# Nanobody mutations against the lichenan-specific phosphotransferase enzyme IIA component

The target is the lichenan-specific phosphotransferase enzyme IIA component from Bacillota: MNESSYDIAFELIANAGDSKSESLMAIEAAREFNFEEANSHLEIATEKLSEAHKIQSSLIQNEARGNKVDVNIILVHAQDHLSGAILMKDQADEFIKLYEIINKLIKGEV

The starting nanobody, numbered sequentially along its chain: QVQLVESGGGLVQAGGSLRLSCAASGSTRGVYRRGWYRQAPGKQRELVAAIYTEGFIIYADSVKGRFTLSRDNAKNTVYLQMNSLKPEDTAVYYCNVKSSLGYWGQGTQVTVSS

A model of the two together, with the target as the first chain:
């Protein structure tokens, strides 16, 4: 039974999914000009990405030591989730900035 | 953060059936795996069956074809249907949930008499 191989891939998927969900909630909060809430969600998204990156770094370090993990389709799928979560978090950063500008324009401050 | 409530254990004759339930409450964020382990006296705790969030299920070889793991996402509950029980299935059965942390139930005794 290859339990640890499945655990690694699904843990990556779970953390990436949590980060993506938090990034989307950050954008939603920023759309309503709730910037404290938006930044709180973005912090959680960043934390979940950091957890996923630690898992990924451990795999890379082990491979460099000669302890290769067999690549399977579930692990490849996990990389897609990680990539999407990174992109979504970067987009959430930009949307917060954009809504901050929009809010200032509405209030006549620019 | 996750609380686990197990039920369904007990005494049963060889060849009989039991159904274990494990209800989870609290935050399920980041949970990627739910399942059952068992520990017989003097033996190491061993995996019985686990289900991953995307529906992929694994079974220990000793239970394949006899045990079936299922879930009800609405009730946040997993079930272990144990058929054709044998005396060697006698153990304390533990519900387990994995996220960044592992969570364990208190255990439920299953005793199979010959």
């Amino acid at each position: 039974m290859n339990e640890s191989s499945y655990d690694i891939a699904f843990e990556l998927i779970a953390n990436a999914g949590d980060s993506k969900s938090e990034s989307l909630m950050a954008i939603e909060a920023a759309r309503e000009f709730n910037f404290e809430e938006a930044n709180s969600h973005l912090e959680i998204a960043t934390e979940k990405l950091s957890e996923a990156h630690k898992i990924q770094s451990s795999l890379i370090q082990n491979e460099a030591r000669g302890n290769k993990v067999d690549v399977n389709i579930i692990l490849v799928h996990a990389q897609d989730h990680l990539s999407g979560a990174i992109l979504m978090k970067d987009q959430a950063d930009e949307f917060i900035k954009l809504y901050e500008i929009i809010n200032k324009l509405i209030k006549g401050e620019v | 953060q996750v609380q686990l409530v197990e039920s369904g254990g007990g005494l049963v004759q060889a060849g009989g059936s039991l159904r274990l339930s494990c209800a989870a409450s609290g935050s399920t964020r980041g949970v990627y795996r739910r399942g059952w382990y068992r520990q017989a006296p003097g033996k190491q705790r061993e995996l019985v069956a686990a289900i991953y969030t995307e529906g992929f299920i694994i079974y220990a070889d000793s239970v394949k074809g006899r045990f079936t793991l299922s879930r009800d996402n609405a009730k946040n509950t997993v079930y272990l249907q144990m058929n054709s029980l044998k005396p060697e299935d006698t153990a304390v059965y533990y519900c387990n949930v994995k996220s960044s942390l592992g969570y364990w139930g208190q255990g439920t005794q299953v005793t199979v008499s010959s």

All structures here are computed, and every verdict on binding comes from those models rather than from measurement.

## Trial 1: Y to H at position 32, Y to F at position 52

The binder's Y32, in CDR1, lies against the target's D7, F10 and E11. Its Y52, in CDR2, rests on target Y6, D7 and F10 and hydrogen-bonds to D7. The bottom line on this pair is poorer predicted binding.

No reliable pose emerges. Phenylalanine lacks the hydroxyl for that hydrogen bond and histidine offers a smaller ring, so either could be responsible.

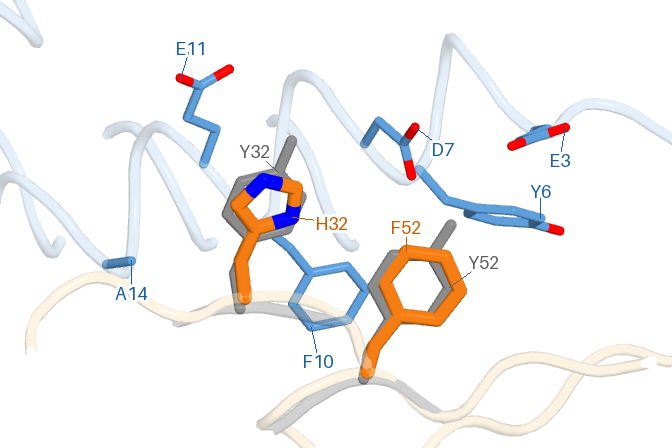
Y to H at 32 and Y to F at 52, overlaid on the earlier pose near target Y6, D7, F10 and E11, with old side chains gray, new ones orange and target residues blue. These views use one predicted model apiece and draw its polar contacts as dashes; the text follows the consensus of the predictions, so the two can differ.

## Trial 2: Y to K at position 32, Y to I at position 52

The same tyrosines, both touching target D7 and F10, give way to nonaromatic residues. Predicted affinity declines from the starting design.

The model cannot place this binder confidently. Lysine could complement the nearby acids, but losing both rings probably matters more.

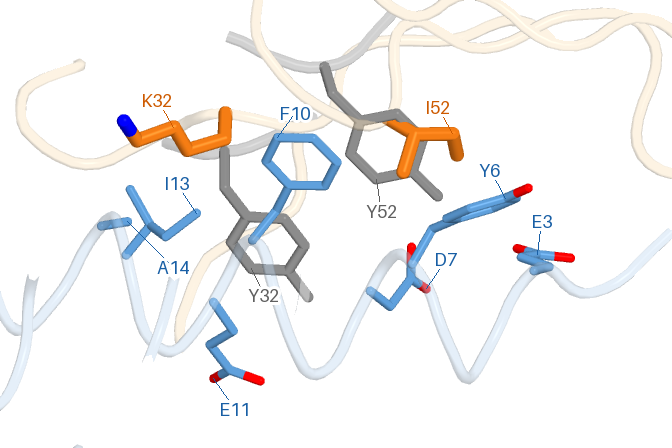
Y to K at 32 and Y to I at 52, overlaid on the earlier pose near target Y6, D7, F10 and E11.

## Trial 3: Y to I at position 52, S to R at position 99

Binder Y32 stays while Y52 is replaced, along with S99 in CDR3, which grazes target E11. For this variant, computed affinity falls.

Again the pose is uncertain. All three variants so far remove Y52, which suggests that it matters. The starting design remains the best so far.

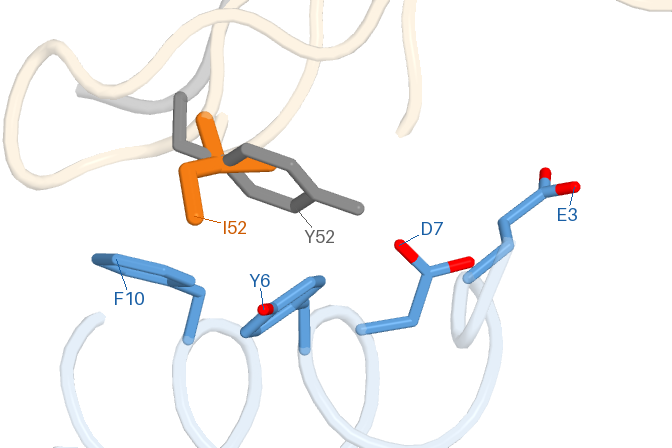
Y to I at 52, overlaid on the earlier pose beside target Y6, D7 and F10.

## Trial 4: R to K at position 33, Y to F at position 59

Binder R33, in CDR1, leans on target E3 and forms salt bridges with E3 and D7. Binder Y59 only brushes target M1. Bearing these mutations, the nanobody is predicted to bind more strongly, and both are carried forward.

K33 keeps both salt bridges and now lies against D7. F59 makes no lasting contact, and the binder's G30 loses a backbone hydrogen bond to target D18. The slimmer lysine may fit better between the acids, though its effect is not isolated.

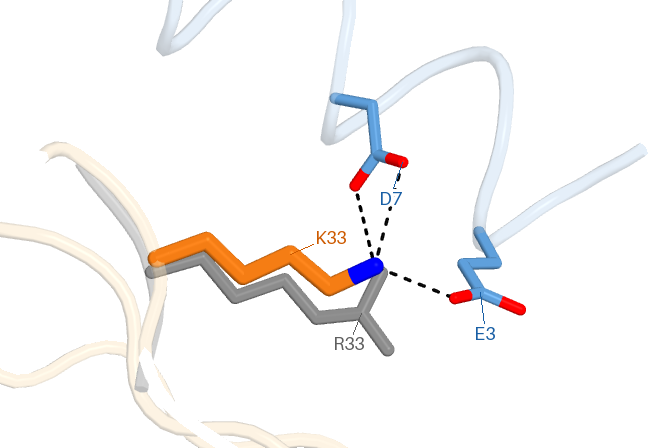
R to K at 33, with target E3 and D7.

## Trial 5: Y to W at position 32, E to W at position 54

Binder Y32 now covers target D7, F10, E11 and A14, while E54, in CDR2, skims target I13, H77 and H81. With two tryptophans in place, predicted binding falls.

The pose shifts. W32 misses A14, and W54 rests only on F10. Binder S100 gains contacts with target A14, N15 and D18, but binder R29 loses its salt bridge to E22, K33 its packing on D7, and Y52 its contact with F10. The rearrangement may cost more than the larger rings supply.

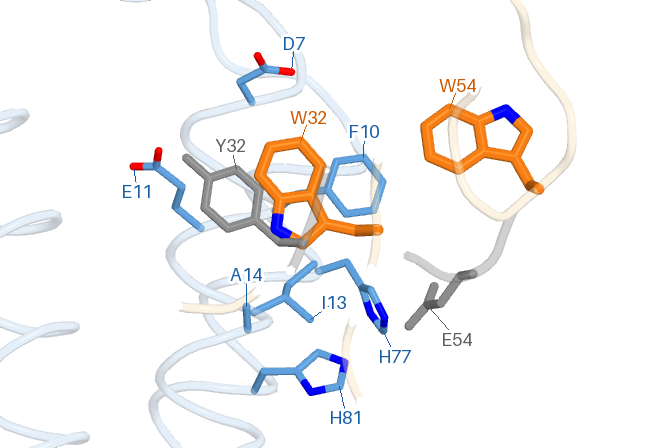
Y to W at 32 and E to W at 54, with target D7, F10, E11, I13 and H77.

## Trial 6: T to I at position 28, Y to W at position 32

Binder T28, in CDR1, has no stable contact, whereas Y32 spans target D7, F10, E11 and A14. The upshot is improved predicted binding, and this becomes the best design so far.

W32 retains all these partners, I28 stays clear of the target, and binder R29 loses its salt bridge to target E22. The broader indole plausibly covers this face of the helix more fully, although an indirect effect of I28 is possible.

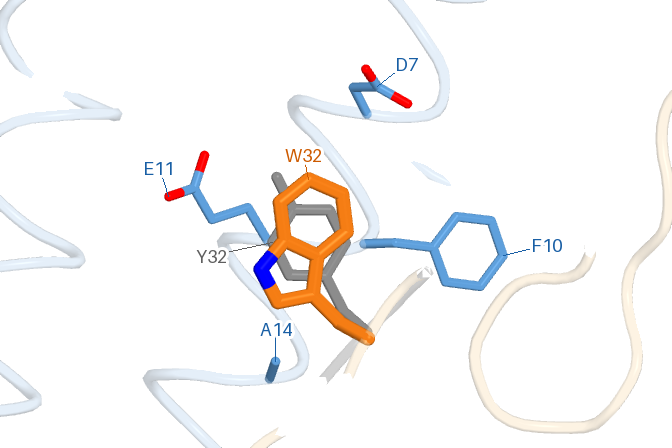
Y to W at 32, against target D7, F10, E11 and A14.

## Trial 7: T to L at position 53, E to W at position 54

In CDR2, T53 just reaches target F10 and E54 has no persistent partner. Computed affinity improves on the best design so far, and both mutations are kept.

L53 settles against F10, and W54 spreads over target F10, I13 and H77, while binder L47 loses contact with target M1. Nonpolar side chains probably bury this largely hydrophobic patch better. The two tryptophans that fared poorly in trial 5 now work alongside I28 and L53, so their value appears to depend on context.

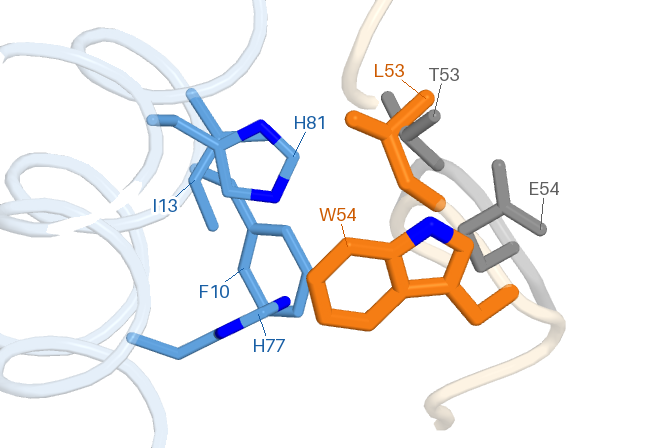
T to L at 53 and E to W at 54, with target F10, I13, H77 and H81.

## Trial 8: W to Y at position 32, K to R at position 33

Two starting residues return, replacing W32, which covers target D7, F10, E11 and A14, and K33, which pairs with target E3 and D7. For this variant, predicted affinity falls sharply.

Y32 misses A14. R33 keeps both salt bridges but leans on E3 instead of D7. New contacts from binder W54 to target H81 and binder K98 to target E3 do not compensate, suggesting that close fit matters beyond charge.

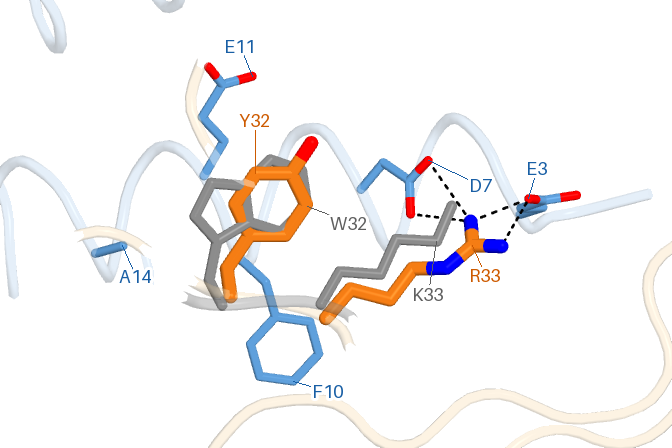
W to Y at 32 and K to R at 33, with target E3, D7, F10, E11 and A14.

## Trial 9: Y to H at position 52, F to L at position 56

Binder Y52 lies on target Y6, D7 and F10, and F56, also in CDR2, on target Y6, F10 and I74. With these mutations, the binder is expected to bind much less strongly.

H52 preserves the hydrogen bond to D7 but packs only against F10, and L56 falls short of I74. The smaller side chains probably leave the target's aromatic patch less well covered.

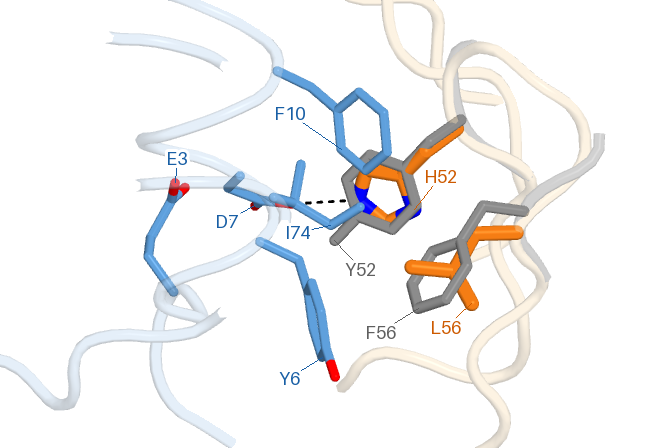
Y to H at 52 and F to L at 56, with target Y6, D7, F10 and I74.

## Trial 10: K to R at position 33, W to D at position 54

Binder K33 bridges target E3 and D7, and W54 covers target F10, I13 and H77. With both replaced, predicted binding drops steeply.

No dependable pose results. Aspartate puts a small charged group where a broad ring lay, a likely penalty, though arginine may contribute too.

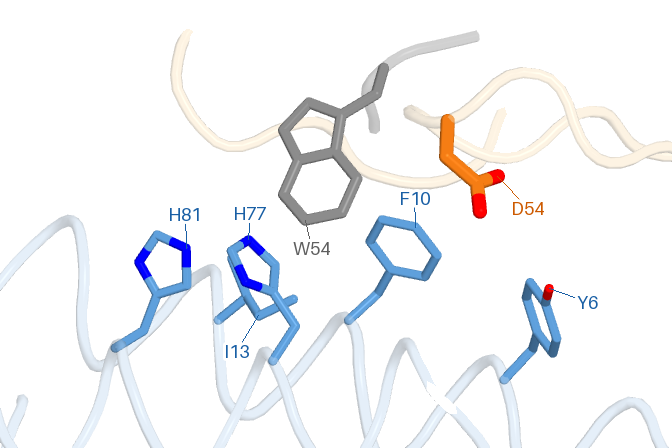
W to D at 54, near target F10, I13 and H77.

## Trial 11: L to D at position 53, S to A at position 99

Binder L53 touches target F10, and S99 has no regular partner. The result is much poorer predicted binding.

The pose moves: D53 makes no stable contact and A99 grazes target A14. Binder S100 picks up target A14, N15 and D18, but binder W32, L47 and Y52 lose A14, E3 and Y6, respectively. A carboxylate is probably a poor neighbor for F10. As in trial 5, new S100 contacts accompany an unfavorable shift.

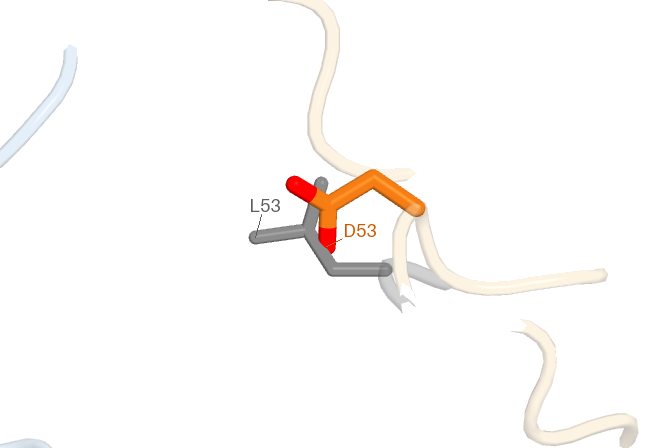
L to D at 53, with the old binder overlaid on the new pose and no target residue near enough to draw.

## Trial 12: Y to H at position 52, S to D at position 99

Binder Y52 both packs and hydrogen-bonds around target Y6, D7 and F10, while S99 has no firm contact. Predicted affinity declines greatly from the best design so far.

H52 again keeps only the D7 hydrogen bond and the F10 contact, and D99 finds no partner. Binder W54 gains target H81, while binder I58 loses target E3. Together with trial 9, this suggests that the hydrogen bond cannot substitute for tyrosine's packing.

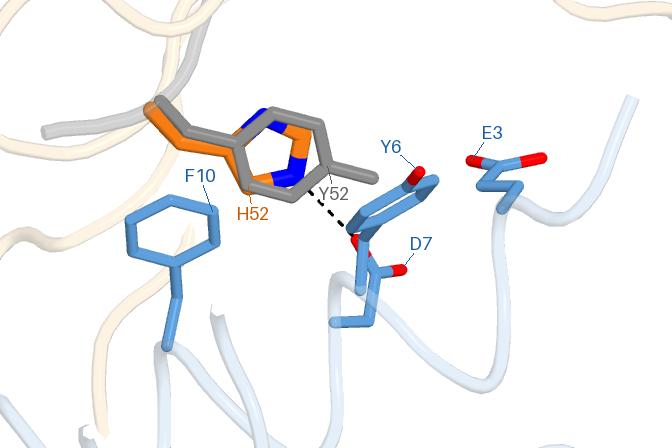
Y to H at 52, with target E3, Y6, D7 and F10.

## Trial 13: Y to L at position 52, F to R at position 59

Binder Y52 engages target Y6, D7 and F10, whereas F59 is only marginally in touch with target M1. For this variant, modelled affinity falls a long way.

The binder has no convincing placement. Leucine offers neither ring nor hydroxyl, making it the likelier cause.

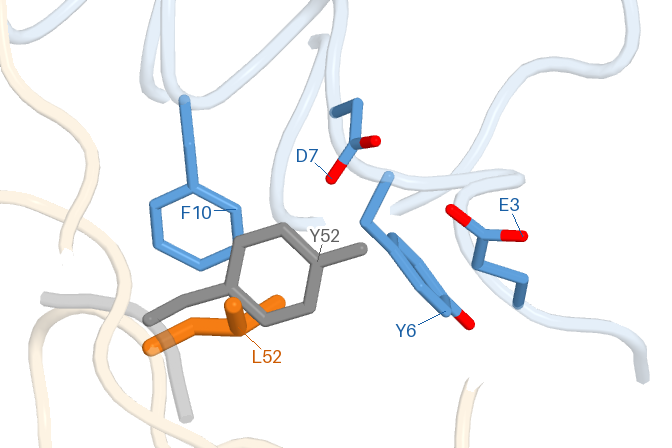
Y to L at 52, beside target Y6, D7 and F10.

## Trial 14: L to W at position 53, F to Y at position 56

Binder L53 and F56 both meet target F10, and F56 also touches Y6 and I74. Bearing these larger residues, the nanobody is predicted to bind far more weakly.

Its pose is unresolved. Tryptophan may crowd the loop, or the added hydroxyl may be unwelcome in a nonpolar spot.

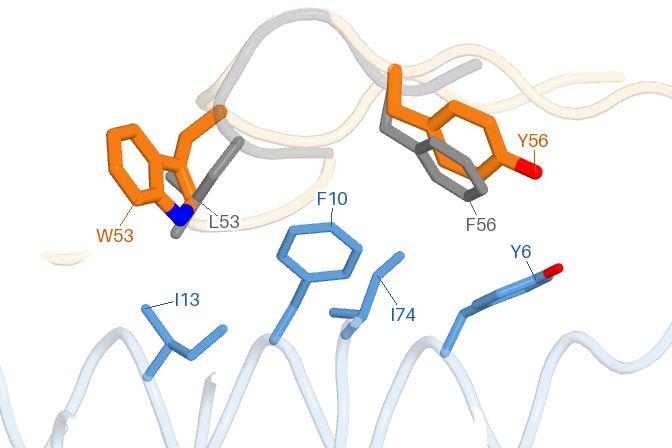
L to W at 53 and F to Y at 56, overlaid on the earlier pose near target Y6, F10, I13 and I74.

## Trial 15: W to N at position 32, W to F at position 54

Binder W32 covers target D7, F10, E11 and A14, and W54 covers F10, I13 and H77. With both tryptophans replaced, computed binding falls.

N32 merely brushes F10, E11 and A14, and F54 holds only I13, although binder L47 regains target M1. Reduced coverage around F10 is the probable cost.

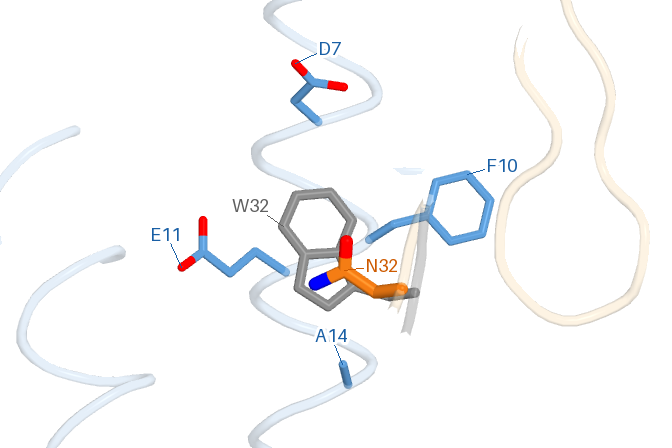
W to N at 32, with target D7, F10, E11 and A14.

## Trial 16: L to Y at position 53, F to T at position 56

Binder L53 sits against target F10, and F56 against Y6, F10 and I74. The bottom line is far poorer predicted binding.

No trustworthy pose appears. Threonine is probably too short to replace F56, and a ring at 53 does not rescue the variant.

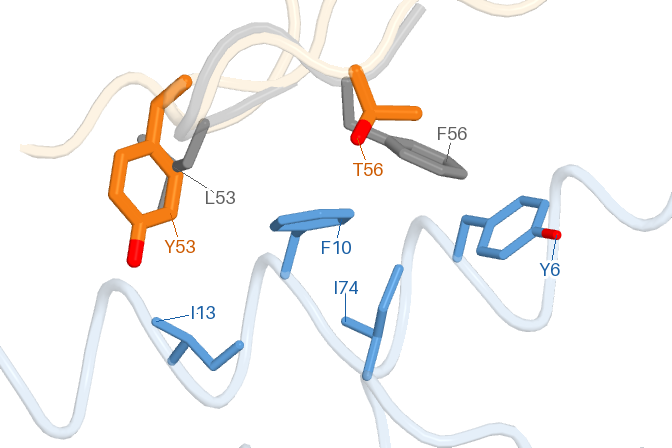
L to Y at 53 and F to T at 56, overlaid on the earlier pose near target Y6, F10 and I74.

## Trial 17: W to Y at position 32, W to D at position 54

The binder's two tryptophans flank target F10, with W32 extending to A14 and W54 to I13 and H77. Expected affinity declines sharply from the best design so far.

The model settles on no clear pose. As in trial 10, aspartate at 54 seems ill suited to the patch, and the smaller ring at 32 may add to the loss.

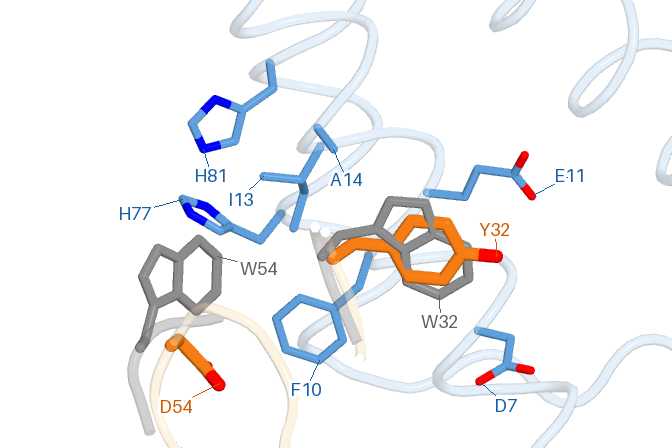
W to Y at 32 and W to D at 54, with target F10, I13, A14 and H77.

## Trial 18: G to K at position 30, F to Q at position 56

Binder G30, in CDR1, lightly contacts target D18, and F56 lies on target Y6, F10 and I74. For this variant, predicted affinity falls markedly.

The placement is unreliable. Glutamine brings a polar amide to a hydrophobic surface, and losing glycine may also strain CDR1.

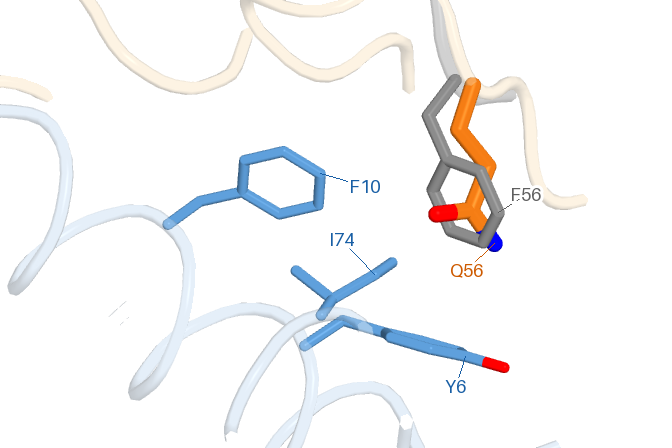
F to Q at 56, overlaid on the earlier pose beside target Y6, F10 and I74.

## Trial 19: K to N at position 33, F to N at position 56

Binder K33 pairs with target E3 and D7, while F56 covers target Y6, F10 and I74. Bearing two asparagines, the binder is predicted to bind much less strongly.

No credible pose is found. The variant removes both a complementary charge and an aromatic contact, and either loss could suffice.

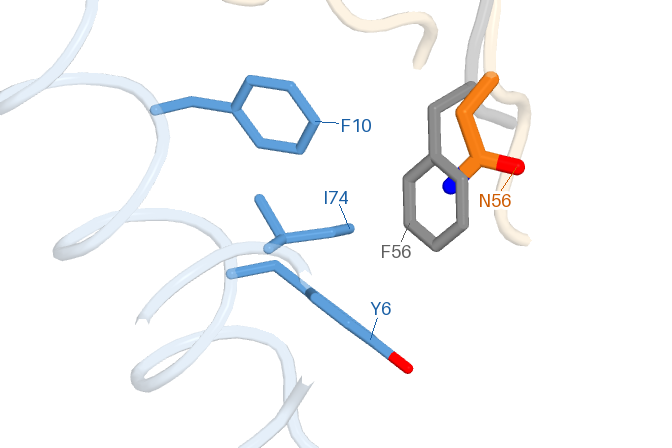
F to N at 56, overlaid on the earlier pose beside target Y6, F10 and I74.

## The best design and what the target favors

The best design overall comes from trial 7: QVQLVESGGGLVQAGGSLRLSCAASGSIRGVWKRGWYRQAPGKQRELVAAIYLWGFIIFADSVKGRFTLSRDNAKNTVYLQMNSLKPEDTAVYYCNVKSSLGYWGQGTQVTVSS

It differs from the start by I28, W32, K33, L53, W54 and F59. Its predicted binding is far better, and the modelled interface is moderately confident.

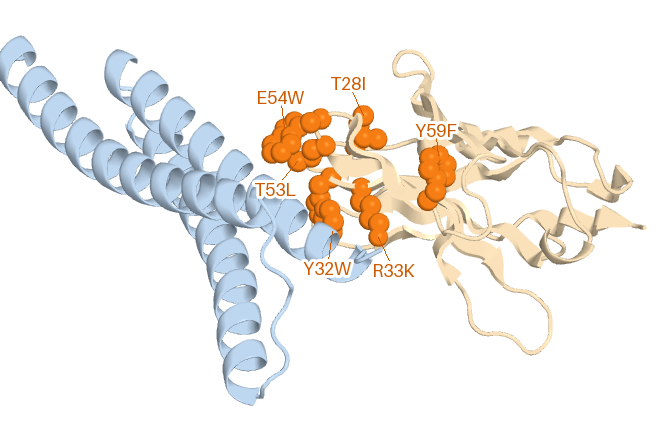
The final complex, with the target pale blue, the binder pale orange and side chains that differ from the start as orange spheres.

The predictions favor a hydrophobic collar around target F10. Binder W32 covers the side toward D7, E11 and A14, L53 sits against F10, W54 extends to I13 and H77, and F56 reaches Y6 and I74. Position 52 appears to need tyrosine, which combines packing on Y6, D7 and F10 with a hydrogen bond to D7.

At the target's acidic E3 and D7, the models favor positive charge, with lysine seemingly better than arginine at binder position 33. Binder K98 also pairs with D7, Y37 hydrogen-bonds to E3, and L47 and I58 pack near the target's N terminus, though these four are never mutated. Binder I28 and F59 have no demonstrated role.

The predictions argue against replacing binder Y52 or F56, even conservatively, against smaller residues at 32 and 54, against aspartate at 53 or 54, and against large rings at 53. Because every trial changes two residues, these preferences are inferences from the pattern, and they apply most securely within this pose.